User: The target is bacterial phosphopantetheine adenylyltransferase: MHTKAVYPGTFDPITNGHADLIERAANMFAHVIVGIAANPSKKPLFSLQERVDLIKEVTEHLPNVEVIGFEGLLADFADSQGATVLIRGLRAVSDFEYEFQLANMNRRLNPNLESIFLTPAEENSFISSTLVKEVALHRGKVDQFCHPAVQAALKEKLQQ

The starting binder is a nanobody: EVQLVESGGGLVQPGGSLRLSCAASGRTFSIIYMAWYRQAPGKGRELVAGILSLGLTNYADSVKGRFTISRDNAKNTLYLQMNSLRPEDTAVYYCAALAMSADRDEYTNDGAEKYWGQGTLVTVSS

Predicted structure:
């Protein structure tokens, strides 16, 4: 069975937590699409194209991973890509209540779409894009939290 | 919502030691990262040391080997042990926390919200 999965996110920027989940997904599914939401309401630090380019570099060692930017409903994007699985990360029990409701909504919008939940390795749990940006903004080292390419991009974006 | 209150600042001679404390209250179960930042007069705020909820730490190069960050989860208290203090360590020290955000959307569920304390002054001079 050639199952195609979408791992959606804003990825502003991609963290070691995200990368861990992508690696795990790539070992479980025939094809993984990292779906990068434009998500302008969040006012991302990096442009959509910058986020796409960074994730392509971070995931270049994974031949079954494709990186695609999108706008609009996630269920529609998954359908457009022929994907039948949505991958979501979980950090805590409080996240699960929201994710359960979202999974039900996405199934109603796209009956062929099932949500699957993954957790990163313990050392990468709770690494967030917000953490990475805050540490970098205040001239802290982010080498423990993200890929060297992301570190360089943050330094350049923040003119450090 | 999380509230942070720093204490332990003061005047100390070069080479001396000081221990800062930061008491966290409110929704402390949601805290994923705590850190000490400092701001010297006329300069920007900089990260001093941080600690993830699972214990992983990072330090600014200027304090590595002299400062130790630690956390007592039972008391919801963050500590900074500052040894071998130098005049350039003089600053207002701020406690910060990142907590899991309740703000979610269909694309992203890894959000965090930051909280700051009021600051405690550390002066290192003869």
């Amino acid at each position: 069975m050639h199952t195609k999965a979408v791992y959606p996110g804003t990825f502003d920027p991609i963290t070691n937590g995200h990368a861990d989940l992508i690696e795990r997904a790539a070992n479980m599914f025939a094809h993984v699409i990292v779906g990068i939401a434009a998500n302008p309401s969040k006012k991302p630090l990096f442009s959509l194209q910058e986020r796409v380019d960074l994730i392509k570099e971070v995931t270049e060692h994974l031949p079954n991973v494709e990186v695609i930017g999108f706008e609009g409903l996630l269920a529609d994007f998954a359908d457009s890509q022929g994907a039948t699985v949505l991958i979501r990360g979980l950090r805590a029990v409080s996240d699960f209540e929201y994710e359960f409701q979202l999974a039900n909504m996405n199934r109603r919008l796209n009956p062929n779409l099932e949500s699957i939940f993954l957790t990163p390795a313990e050392e990468n749990s709770f690494i967030s894009s917000t953490l990475v940006k805050e540490v970098a903004l205040h001239r802290g080292k982010v080498d423990q939290f993200c890929h060297p390419a992301v570190q360089a991009a943050l330094k350049e974006k923040l003119q450090q | 919502e999380v509230q942070l209150v720093e204490s332990g600042g003061g005047l100390v001679q070069p080479g001396g030691s000081l221990r800062l404390s930061c008491a966290a209250s409110g929704r402390t179960f949601s805290i994923i990262y705590m850190a000490w930042y400092r701001q010297a007069p006329g300069k920007g705020r900089e990260l001093v040391a941080g600690i993830l909820s699972l214990g992983l730490t990072n330090y600014a190069d200027s304090v590595k080997g002299r400062f130790t960050i630690s956390r007592d989860n039972a008391k919801n208290t963050l500590y900074l042990q500052m040894n071998s203090l130098r005049p350039e360590d003089t600053a207002v020290y701020y406690c910060a926390a990142l907590a899991m955000s309740a703000d979610r959307d269909e694309y992203t569920n890894d959000g965090a919200e930051k909280y700051w304390g009021q600051g405690t002054l550390v002066t290192v001079s003869s």

Where do they meet?

Model: The binder's CDR3 loop reaches into a pocket lined by the target's Thr10, His18, Lys42, Arg88 and Arg91. CDR1, CDR2 and the framework cover a neighbouring surface that includes the target's Phe126, Leu131, Val135 and His138. Numbering runs sequentially along each chain, not by an antibody scheme. Every structure and effect here is a prediction, with no measurement behind it.

User: What does L56Y do in the first round?

Model: Computed binding goes down. Leu56, in the binder's CDR2, rests against the target's Gln144. Tyrosine may be too bulky there, but the variant has no reliable pose to confirm this. The start remains the incumbent, the best design so far, on which each change is made.

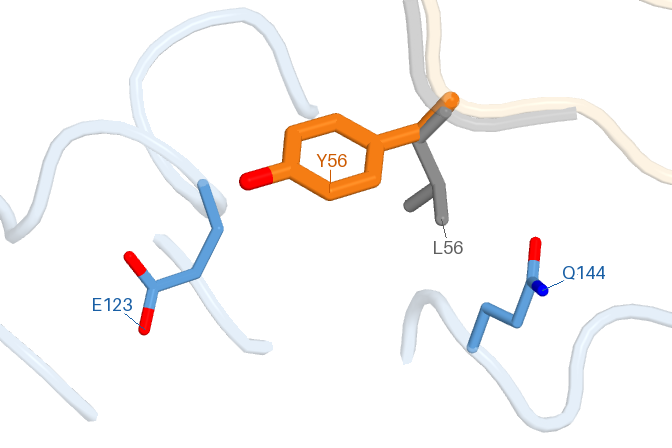
L56Y beside the target's Glu123 and Gln144, with the old side chain gray, the new one orange and target residues blue. Only one of the repeated predictions is pictured each time, with dashes for its possible hydrogen bonds; the text follows the consensus of the predictions, so the two can differ.

User: And N109L, in CDR3?

Model: It is predicted to diminish binding. The binder's Asn109 hydrogen-bonds to the target's Glu99 and Gly89 backbone, while its own backbone bonds to the target's Arg91. Leucine's placement is uncertain, but its side chain cannot form hydrogen bonds, which probably accounts for the loss.

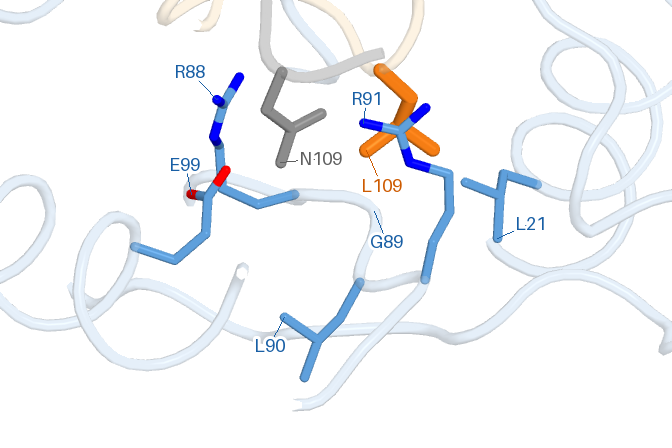
N109L among the target's Gly89, Arg91 and Glu99.

User: How does Y107A fare?

Model: Computed binding goes down. Tyr107 in CDR3 lies against the target's Gly9, Ala37, Asn39, Phe70 and Leu74, and hydrogen-bonds to its Gly72 backbone. No dependable pose emerges for alanine, whose methyl group would presumably leave that space mostly empty.

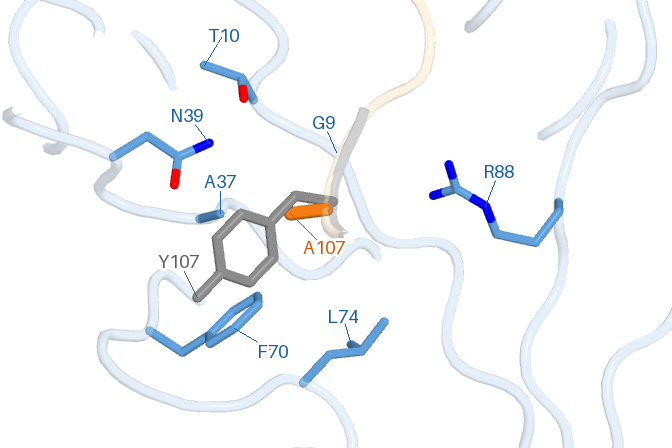
Y107A with the target's Ala37, Asn39, Phe70 and Leu74.

User: What about D105E?

Model: This change is predicted to diminish binding. Asp105 in CDR3 forms a salt bridge with the target's Lys42 and a hydrogen bond with its Asn39. Glutamate keeps the charge but is one carbon longer, so reach may matter, although its contacts cannot be assigned with confidence.

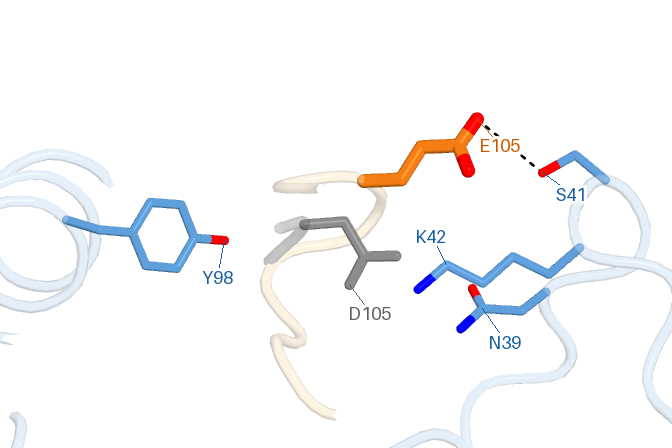
D105E near the target's Asn39, Lys42 and Tyr98.

User: What happens with D110S?

Model: Computed binding goes down. Asp110 in CDR3 hydrogen-bonds to the target's His18 and, through its backbone, to Arg91. Serine is shorter and uncharged, so it may suit this basic pocket less well, but its pose is unresolved.

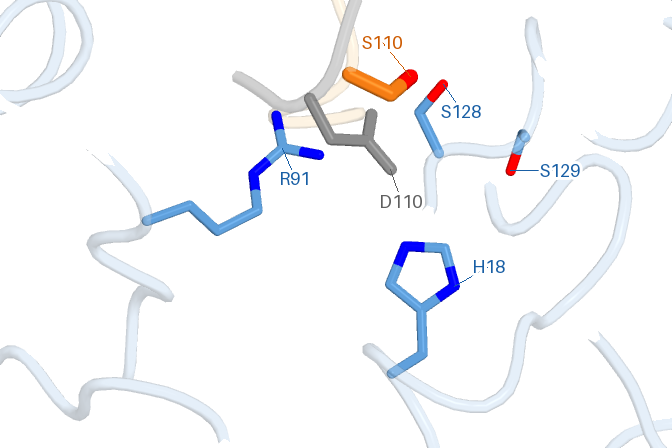
D110S beside the target's His18, Arg91 and Ser128.

User: And D110P at the same position?

Model: Proline is also predicted to diminish binding, again without a trustworthy pose. It cannot replace aspartate's bond to the target's His18, and its ring restricts the backbone, which could distort the loop.

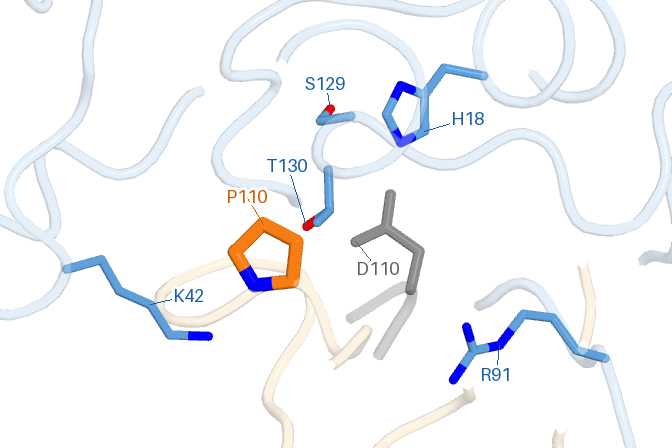
D110P laid onto the earlier design's pose, near the target's His18 and Arg91.

User: What does A112D do?

Model: Computed binding goes up sharply, and this variant becomes the incumbent. Ala112 in CDR3 simply touches the target's Thr130. Aspartate keeps that contact and adds a salt bridge to the target's Arg91 and a hydrogen bond to its Ser128. These links appear to outweigh losses elsewhere: binder Asn58 no longer bonds to the backbone of target Lys141, and binder Tyr107 loses contact with target Leu74.

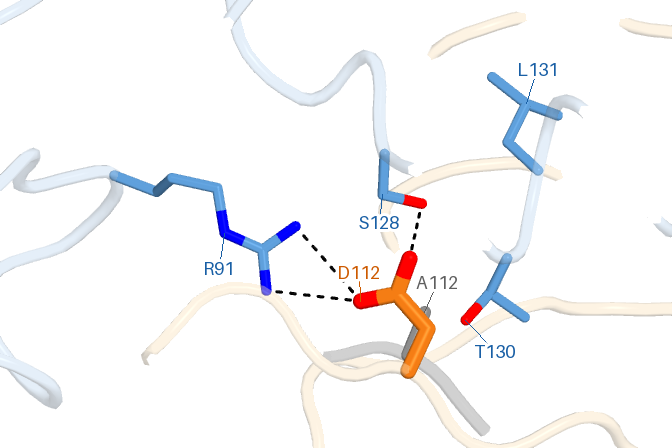
A112D with the target's Arg91, Ser128 and Thr130.

User: With Asp112 in place, how does N109D fare?

Model: It is predicted to diminish binding. The binder's Asn109 bonds to the target's Gly89 backbone and Glu99, whereas aspartate only grazes the target's His18, Ser128 and Ser129. Aspartate lacks the amide's hydrogen-bond donor and may be repelled by Glu99. The binder's Asp105, Glu106 and Tyr107 also lose hydrogen bonds, suggesting that the disturbance spreads along the loop.

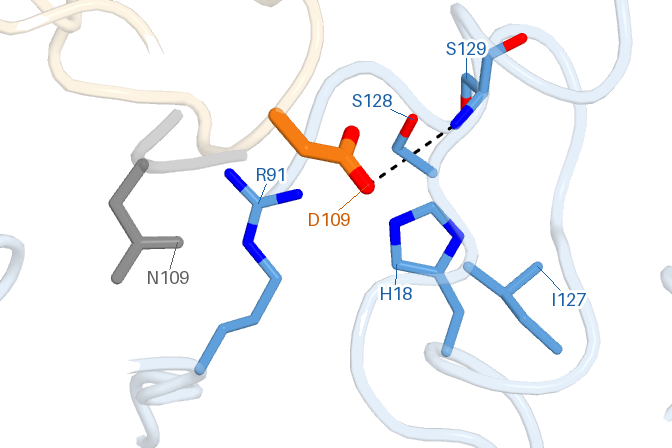
N109D, with the old binder laid onto the new pose, near the target's His18, Ser128 and Ser129.

User: What about M100D?

Model: Computed binding goes down steeply. Met100 in CDR3 leans on the target's Arg91 and Ala92. Aspartate cannot be placed reliably, but it is probably too short and polar to supply that contact. A nearby arginine does not by itself make a position suitable for an acid.

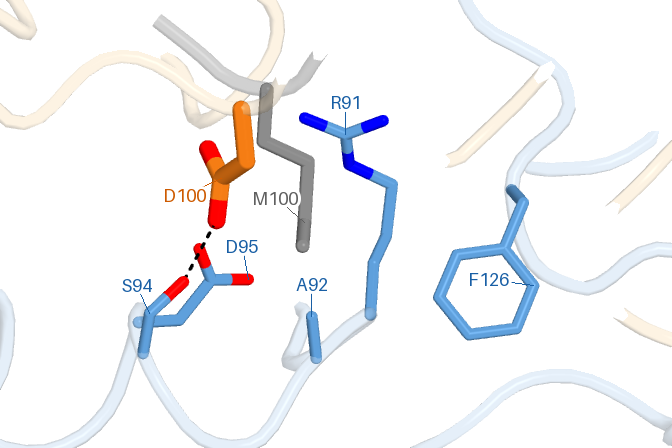
M100D among the target's Arg91, Ala92 and Asp95.

User: And S53G, in CDR2?

Model: Computed binding is essentially unchanged, so the incumbent keeps Ser53. Serine and glycine both merely brush the target's Phe126. The binder's Leu54 loses its contact with that ring, at no evident cost.

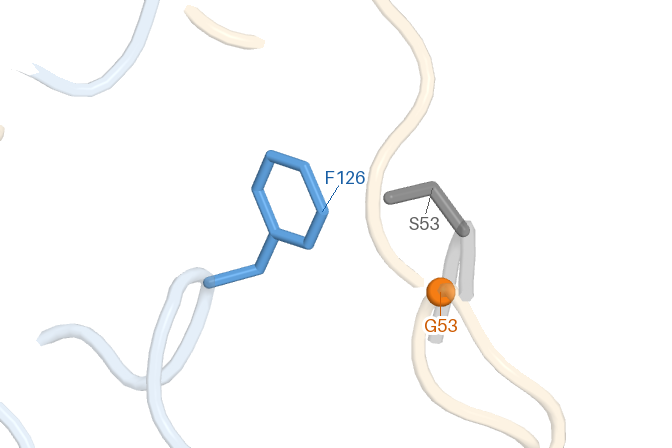
S53G beside the target's Phe126.

User: What comes of D110Y?

Model: It is predicted to diminish binding greatly. The incumbent's Asp110 bonds to the target's His18 and sits against its Arg91. A large ring may crowd the pocket, though the pose is uncertain. Serine, proline and tyrosine all remove the carboxylate, which points to a preference for the small acid.

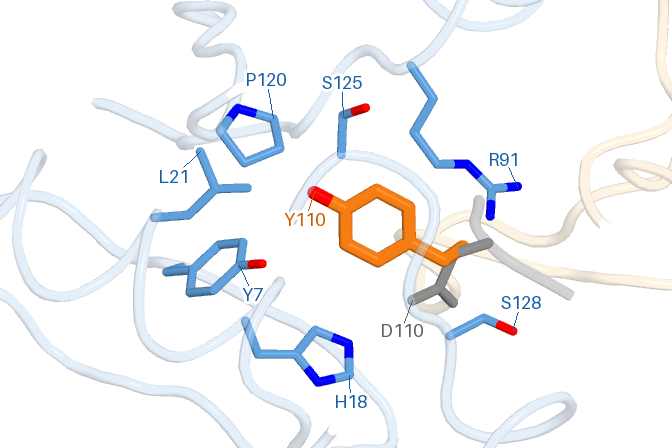
D110Y among the target's His18, Leu21, Arg91 and Ser128.

User: How about Y107L?

Model: Computed binding goes down a long way. The incumbent's Tyr107 contacts the target's Ala37, Asn39 and Phe70 and bonds to its Gly72 backbone. Leucine, for which no firm pose emerges, has neither the flat ring nor the hydroxyl. Together with alanine, it suggests that being hydrophobic is not enough here.

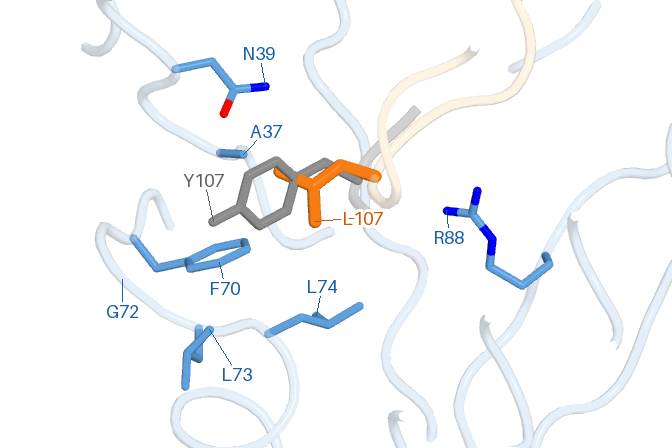
Y107L with the target's Ala37, Asn39, Phe70 and Gly72.

User: And D105V?

Model: Valine is predicted to diminish binding severely. Its placement is unclear, but its nonpolar side chain cannot reproduce aspartate's links to the target's Asn39 and Lys42. Since glutamate also falls short, both charge and length seem to count.

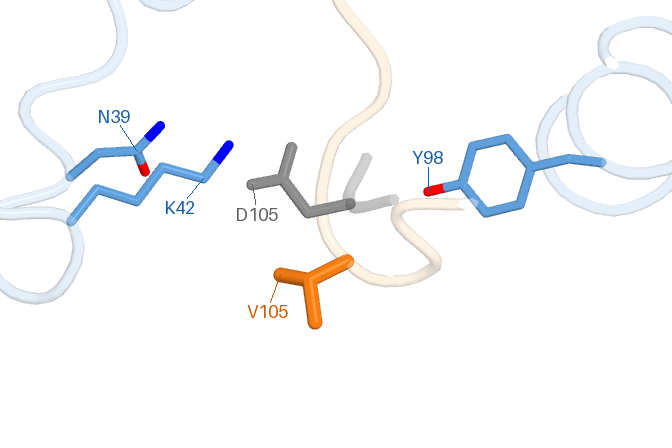
D105V near the target's Asn39, Lys42 and Tyr98.

User: What does the round with T108D show?

Model: Computed binding goes up, and Asp108 joins Asp112 in the incumbent. Thr108 in CDR3 hydrogen-bonds to the side chain and backbone of the target's Thr10. Aspartate preserves those bonds, fits against the target's Gly9 and Thr10, and forms a salt bridge with its Lys42. The likely benefit is adding a complementary charge without giving up existing bonds. Binder Asn58 also regains its bond to the backbone of target Lys141.

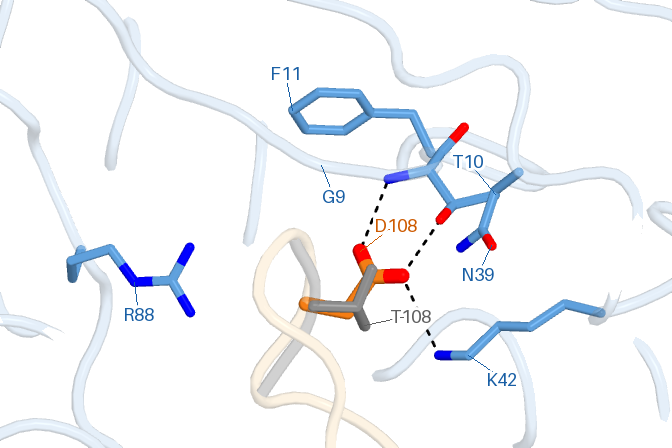
T108D beside the target's Gly9, Thr10 and Lys42.

User: What about A102M?

Model: Computed binding stays about level, and the change is not carried forward. Neither alanine nor methionine makes a lasting contact with the target from this CDR3 position, so the longer side chain apparently has nothing to engage.

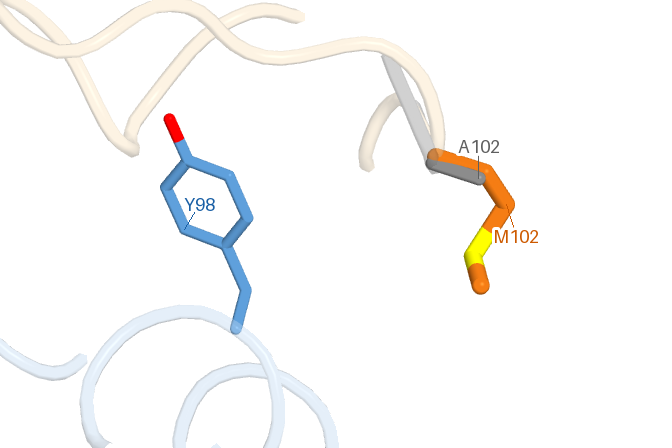
A102M with the target's Tyr98.

User: How does D112Y fare?

Model: It is predicted to diminish binding sharply. Tyrosine cannot keep aspartate's salt bridge to the target's Arg91, and it may not fit beside the target's Ser128 and Thr130. Without a credible pose, lost charge and added bulk cannot be told apart.

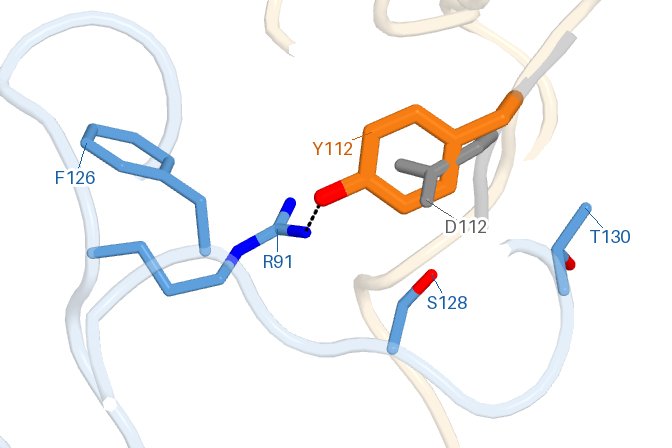
D112Y among the target's Arg91, Ser128 and Thr130.

User: What does N109D do now that Asp108 is its neighbour?

Model: Computed binding goes down here too. This time aspartate settles against the target's Gly9 and Thr10, bonding to the Thr10 backbone and His18 in place of Gly89 and Glu99. The binder's Asp105 and Tyr107 lose contacts with target Asn39, and its Arg104 comes near the like-charged target Arg88. The loop's new contacts apparently do not make up for the arrangement that asparagine supports.

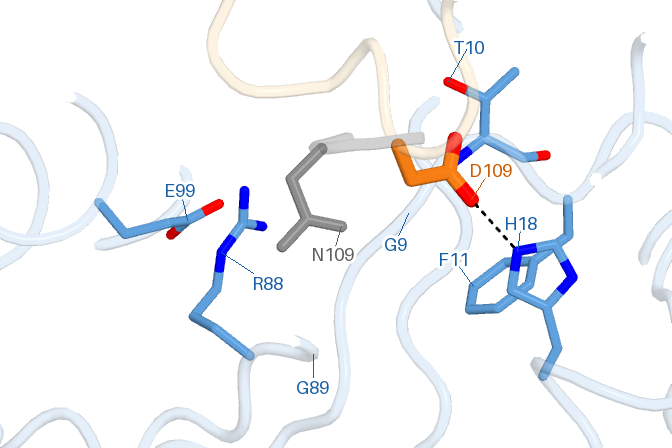
N109D with the target's Gly9, Thr10, His18, Gly89 and Glu99.

User: And Y33W, in CDR1?

Model: It is predicted to boost binding and enters the incumbent. The binder's Tyr33 lies against the target's Leu131 and Val135. Tryptophan keeps both and also reaches the target's Phe145, plausibly covering this hydrophobic patch more fully. Nearby, binder Asn58 gains a hydrogen bond to target Gln144, while binder Leu56 and Asn58 give up contact with Phe145, and binder Leu52 with target Phe126.

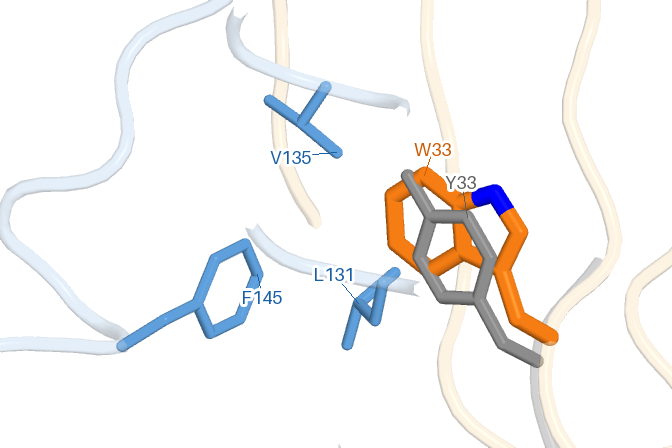
Y33W beside the target's Leu131, Val135 and Phe145.

User: Which design ranks highest overall?

Model: The variant carrying Y33W/T108D/A112D, whose computed binding is far above the start's and whose interface is predicted with confidence.

Its sequence is: EVQLVESGGGLVQPGGSLRLSCAASGRTFSIIWMAWYRQAPGKGRELVAGILSLGLTNYADSVKGRFTISRDNAKNTLYLQMNSLRPEDTAVYYCAALAMSADRDEYDNDGDEKYWGQGTLVTVSS

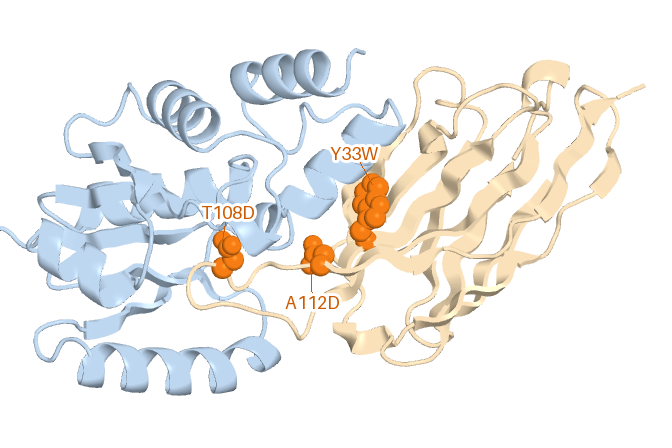
The whole final complex, with the target pale blue, the binder pale orange and the side chains that differ from the start as orange spheres.

User: What does this target want from a binder?

Model: The predictions favor a CDR3 that sets short acids against particular partners: Asp105 and Asp108 at the target's Lys42, Asp110 at its His18, and Asp112 at its Arg91 and Ser128. Around them, they favor a neutral amide at binder position 109 facing target Glu99, tyrosine at 107 offering both a ring and a hydrogen bond, and methionine at 100 against target Arg91 and Ala92. Outside the pocket, they favor a broad aromatic, Trp33, over the target's Leu131, Val135 and Phe145.

They argue against adding negative charge indiscriminately, since aspartate at binder position 100 or 109 lowers computed binding. They also disfavor tyrosine at 56, 110 or 112, an aliphatic residue at 107 or 109, and the replacements tried for Asp105 and Asp110, even the closely related glutamate at 105. The changes at 53 and 102, where the binder hardly meets the target, make little predicted difference.